Researcher: A tryptophan on one helix marks this site on a nucleotidyltransferase family protein from Bacillaceae.

The target sequence is MLKHEADLIRFLRSDSWLMEMLEAVESESLPDAWVGAGVIRRLVSDRQTGRHTTERLDDVDVVCFDASDVSEEWEKAAERRLWLRLPQVPWSVKNQARMHHKNGLPPFRSTLDGVASFPETCTAVAVRLERGQLRLAAPYGVEALLNMTITPTPLYRSGEKHHIYRTRLREKSWKSEWPEVRE

The starting minibinder is MYKEKVKKLLKKGGGFLQEYLEEIEKDLEENKNLSIEEIKEKIAEFFTDIDEDSFEESLKEVGIKDKKERRKLYIGFKLYVTDLYLKRKKQ

Predicted complex (target, then binder):
Amino acid sequence: MLKHEADLIRFLRSDSWLMEMLEAVESESLPDAWVGAGVIRRLVSDRQTGRHTTERLDDVDVVCFDASDVSEEWEKAAERRLWLRLPQVPWSVKNQARMHHKNGLPPFRSTLDGVASFPETCTAVAVRLERGQLRLAAPYGVEALLNMTITPTPLYRSGEKHHIYRTRLREKSWKSEWPEVRE
Amino acid sequence: MYKEKVKKLLKKGGGFLQEYLEEIEKDLEENKNLSIEEIKEKIAEFFTDIDEDSFEESLKEVGIKDKKERRKLYIGFKLYVTDLYLKRKKQ
């Protein structure tokens, strides 16, 4: 059972499919590129519960930062390069340099600024490979992820954005596949 | 399997979904002699050219009401098409 960040890093590094994806992202030299929480959450959820995912029908989210080109065409071109390197991965590239307006926030300065603005602390987690070393970013820690618990990030704890958080809770996609998920 | 669900959907979905099936079948025939690298480029071109909004709308028209289910079907469609192209190189 994974209990701490160090356990999580060792576990993720042992997963060959995740490592192939991280290597592909690193090899394409995408600016400030990280793989988002979706694939991490699935791996952790299976490990913590003893279940096995039989079909991988979720996007593999790559979050990047390039303020010089915020077009959708840039994102699709990056997706194409990743697909050519590692086909049958459902890559989804999102440039965080164009995402701040959806939340009424100032422009982000990095990918991790964008990650820190996500609604749930378990979603505000990302990984990348850097010269053979796995780097984990978790601005609010990994405890919620490892305990399979949904908690809001600071931006979503109260005020007008809190209703967005509650609406996402009602969608219940993580809990529908793993009933152990707690709110 | 979502691949089999996608296959059935393309065969039974009517005009617009049938057009996707016809396009795939034509493309497979025209590209049956390509190298593996050429097939990879062709598949990448296909997924770049496909109109996700139109595919999404076709799923709504045949009664797939849940947005998350439609997203899974789209991903399954991409995986199904990729399998069709790559399996032709096993000969």

How do they meet?

Modeller: Binder helix 3 lies against the target's R80, W83 and L84, while helix 5 reaches target loops around L57 and Q88. All structures and outcomes here are computed, with effects inferred by comparing predicted interfaces rather than measured.

Researcher: What does the binder variant D83N/L86W do?

Modeller: It is expected to reduce affinity. Binder D83 hydrogen-bonds to target Q88, which L86 also touches. The variant cannot be placed reliably, so neither substitution can be singled out.

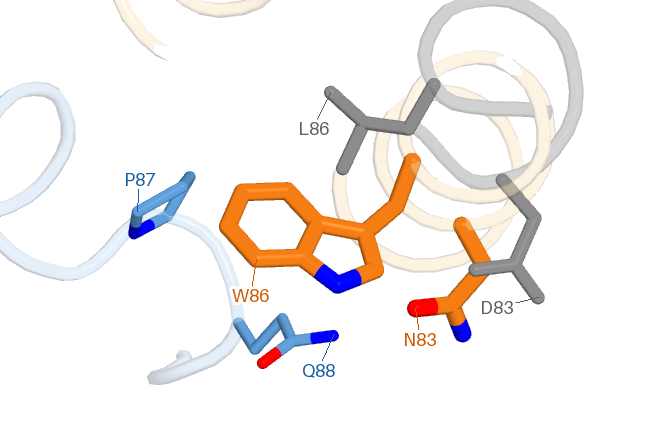
D83N/L86W near target P87 and Q88, with old side chains gray, new ones orange and target residues blue. The close-ups each come from a single predicted structure, whose polar contacts are dashed; the text counts only contacts that most of the models share.

Researcher: And K40Y/E41A/D83K?

Modeller: Expected affinity drops sharply. The original residues meet target P87, L84 and Q88 respectively, but the variant's placement is too uncertain to show what replaces those contacts.

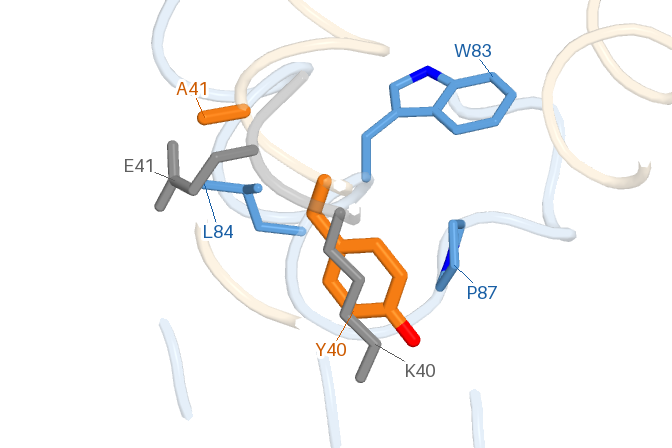
K40Y and E41A near target W83, L84 and P87.

Researcher: What about E41Y/A44F/L79E?

Modeller: This is expected to reduce affinity greatly, with no dependable binding arrangement. Phenylalanine may crowd the space that binder A44 occupies against target R80 and L84, though the other substitutions could matter as much.

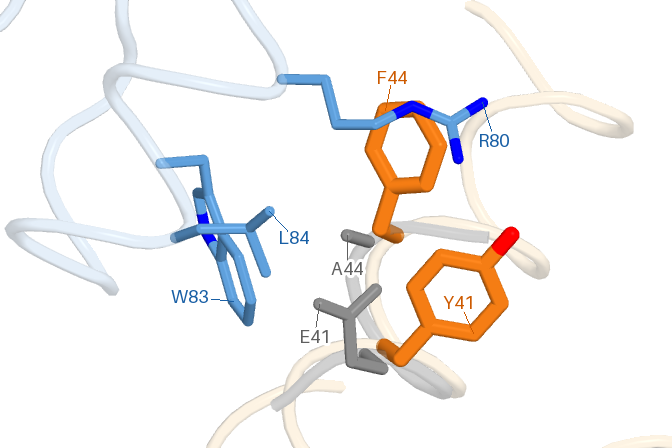
E41Y and A44F, overlaid on the earlier pose, near target R80, W83 and L84.

Researcher: How does K72Y/I75W fare?

Modeller: A large loss of affinity is expected. Both original residues touch target L57, and I75 also fits against D58, D59 and P90. The rings may be too bulky, but no trustworthy pose shows this.

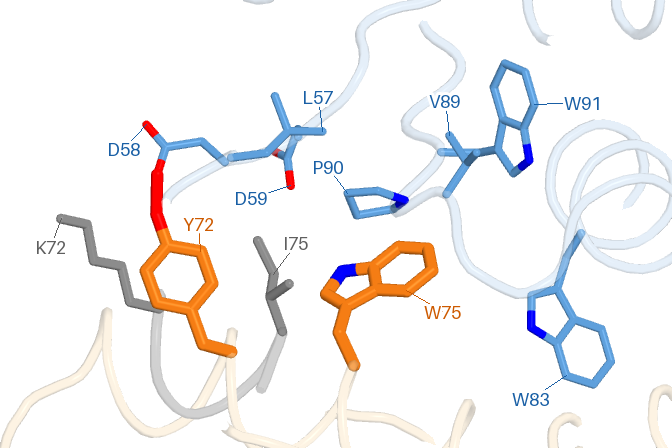
K72Y/I75W near target L57, D58, D59 and P90.

Researcher: And K40H/E45D?

Modeller: The pair is expected to enhance affinity and becomes the incumbent. The binder shifts, and position 40 trades target P87 for R80 and W83, where a histidine ring plausibly suits the flat side chains. Binder I36 and T82 also reach W83, while position 45 loses its faint touch on R80.

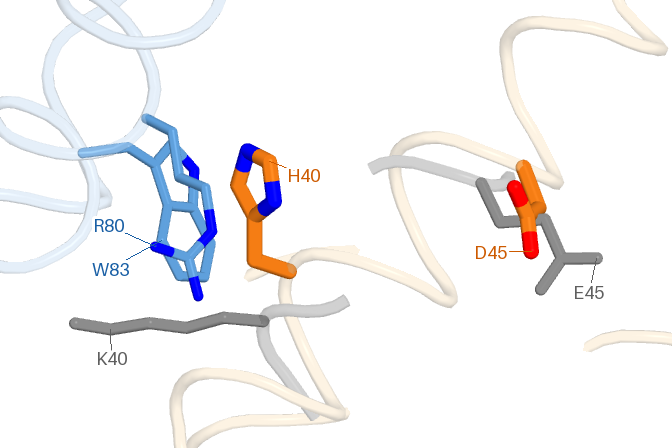
K40H/E45D near target R80 and W83, with the old binder overlaid on the new pose.

Researcher: What does I75Y/D83S do to that incumbent?

Modeller: It is expected to reduce affinity severely, leaving the pose unresolved. Binder D83 now only grazes target Q88, whereas I75 rests against L57, D58 and P90, making the tyrosine the likelier cause.

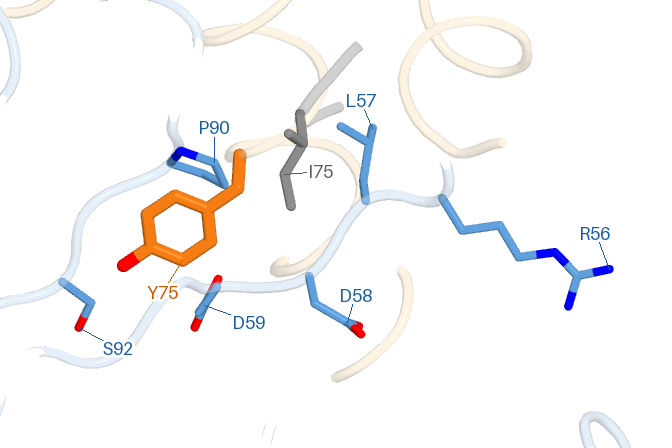
I75Y near target L57, D58, D59 and P90.

Researcher: What about I39V/H40K/R71K?

Modeller: Expected affinity falls. The binder shifts as the restored lysine leaves target R80 and W83 for P87, and position 39 loses its slight contact with W83. Binder K71 preserves the salt bridge to target D59, so suspicion falls more on losing histidine.

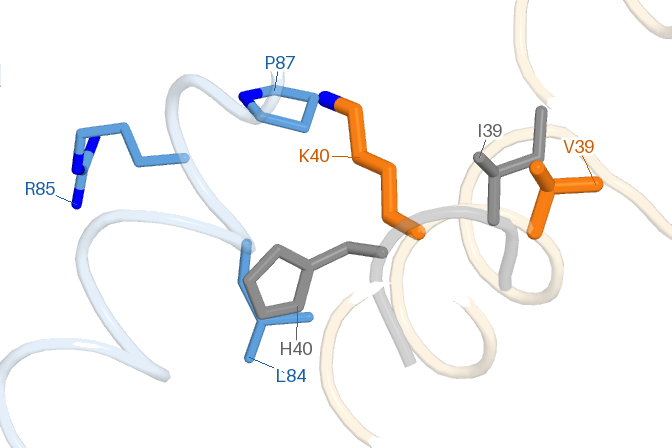
I39V and H40K near target L84, R85 and P87, with the old binder overlaid on the new pose.

Researcher: And K68L/T82I?

Modeller: These are expected to reduce affinity. Position 68 still touches target S173, and I82 adds Q88 to its contacts with W83 and P87. However, the pose moves and binder I36 and H40 leave W83, which may offset that gain.

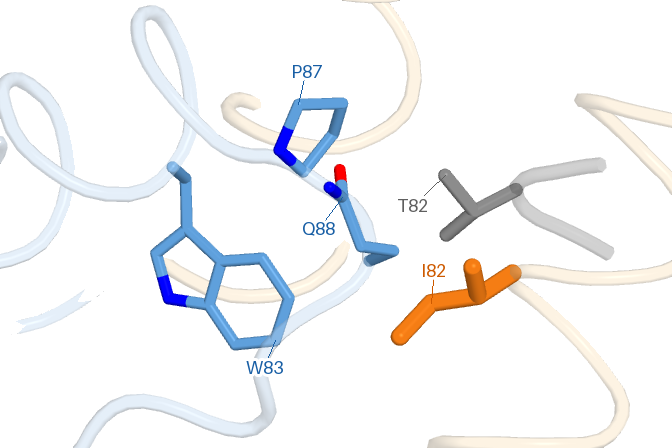
T82I near target W83, P87 and Q88.

Researcher: How does I39L/I75H compare?

Modeller: Affinity is expected to fall steeply. Binder H75 hydrogen-bonds to target D59 and keeps P90, but gives up L57 and D58. The binder shifts, and its residues 36 and 39 lose target W83. The new bond apparently cannot repay the lost packing.

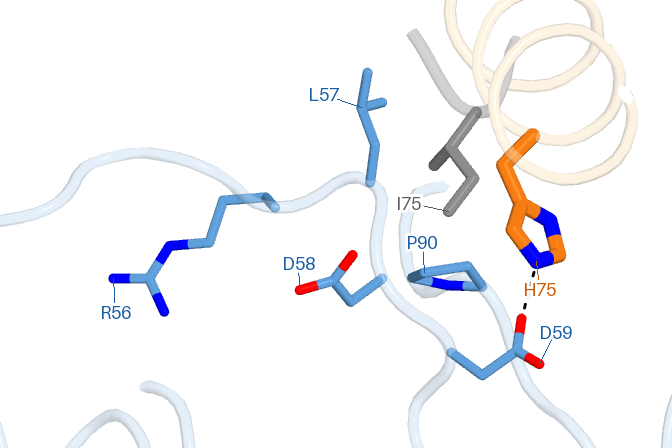
I75H near target L57, D58, D59 and P90.

Researcher: What about F47N/T48V/S58E?

Modeller: This variant is expected to enhance affinity and takes over as incumbent. None of these positions had a stable target contact in the previous incumbent. In a shifted pose, N47 lies against target W83, and V48 against K76, E79 and R80, whose side-chain carbons can suit a nonpolar partner. Binder E58 stays clear of the target, and H40 moves to P87. Credit cannot be divided among the substitutions.

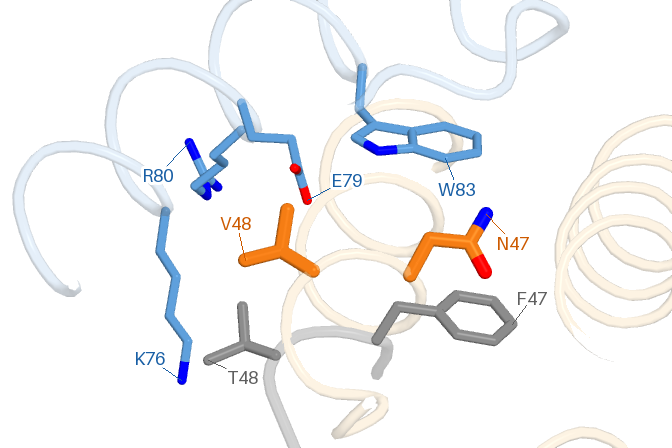
F47N and T48V near target K76, E79, R80 and W83, with the old binder overlaid on the new pose.

Researcher: And G76A/T82S?

Modeller: Expected affinity rises, so both are carried forward. Alanine, which also favors helices, turns a glancing contact with target L57 into a firm one. Serine keeps the hydrogen bond to the target's P87 backbone while shedding packing against P87 and Q88. Binder H40 also gains contact with target L84.

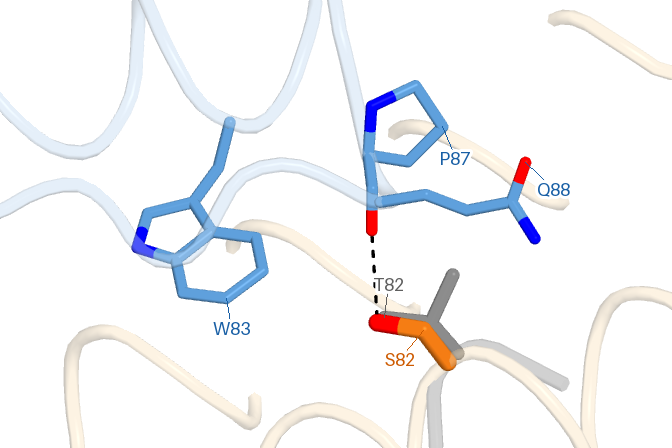
T82S near target W83, P87 and Q88.

Researcher: What does N47G/I75T do?

Modeller: It is expected to reduce affinity. Glycine nearly abandons target W83 and may loosen the helix. Threonine keeps L57 and P90 and hydrogen-bonds to D59, but offers less nonpolar surface than isoleucine.

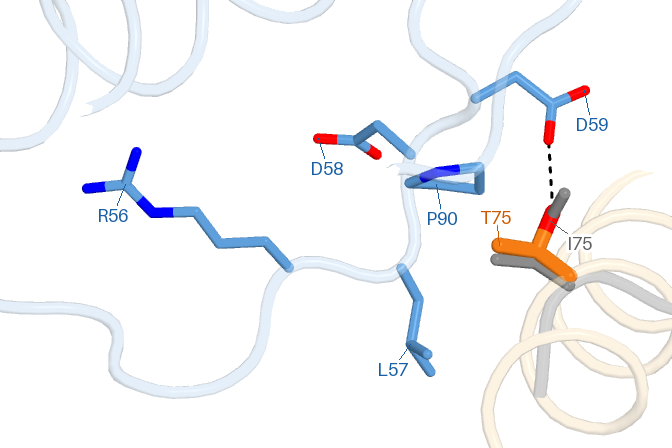
I75T near target L57, D58, D59 and P90.

Researcher: And Y2F/N47D?

Modeller: The expected loss of affinity is large. Binder position 2 loses its backbone hydrogen bond to target E55, D47 leaves W83, and V48 loses K76 and E79. A negative charge may sit poorly beside the tryptophan and nearby glutamate.

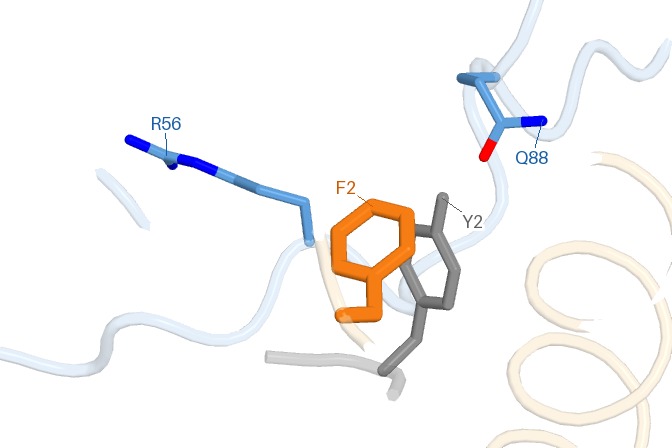
Y2F with target R56 and Q88, and the old binder overlaid on the new pose.

Researcher: What about E41K/V48M/I75S?

Modeller: Together they are expected to reduce affinity. Binder K41 keeps target L84 but brings positive charge near R80. M48 retains valine's partners, while S75 hydrogen-bonds to target D59 and loses L57 and P90. Repulsion and lost packing could both contribute.

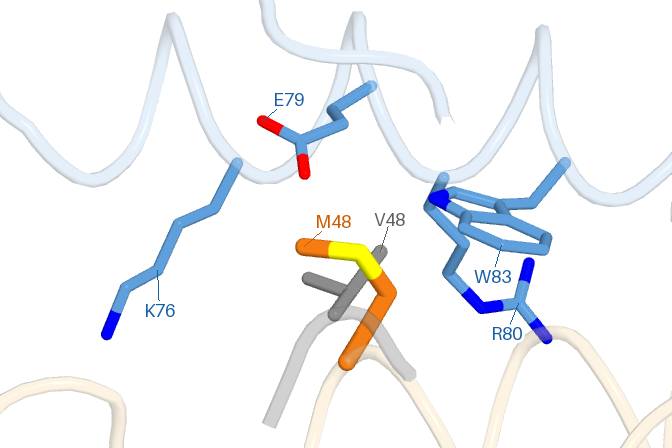
V48M near target K76, E79, R80 and W83.

Researcher: And M1I/Y2F?

Modeller: Affinity is expected to stay about the same, and the incumbent stands. Position 1 loosens its contact with target E55, while F2 exchanges the E55 hydrogen bond for contact with L57. Since Y2F is tolerated here, N47D probably drove the earlier loss.

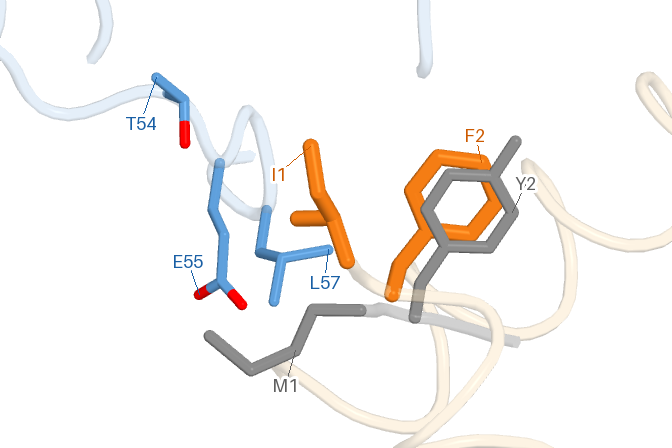
M1I/Y2F near target T54, E55 and L57.

Researcher: Which design is best overall?

Modeller: The one combining K40H/E45D, F47N/T48V/S58E and G76A/T82S. Its interface is confidently modelled, and it is expected to enhance affinity greatly over the start.

Its sequence is MYKEKVKKLLKKGGGFLQEYLEEIEKDLEENKNLSIEEIHEKIADFNVDIDEDSFEEELKEVGIKDKKERRKLYIAFKLYVSDLYLKRKKQ

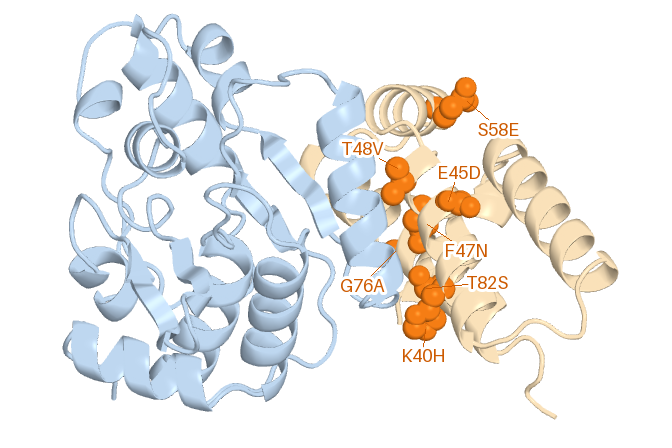
The final complex, with the target pale blue, the binder pale orange and side chains that differ from the start as orange spheres.

Researcher: What does this target want from a binder?

Modeller: The predictions favor covering target W83 and L84 with binder helix 3, using histidine at 40, nonpolar I43, small A44 and neutral N47. Beside them, V48 supplies nonpolar contact and D45 forms a salt bridge with target R80. On helix 5, they favor isoleucine at 75 against target L57 and P90, alanine at 76, a positive charge at 71 for target D59, and a small hydrogen-bond donor at 82 for the P87 backbone.

Although substitutions are always judged in groups, the predictions argue against aromatic or polar replacements at binder position 75, glycine or aspartate at 47, and lysine at 41 near the target's R80.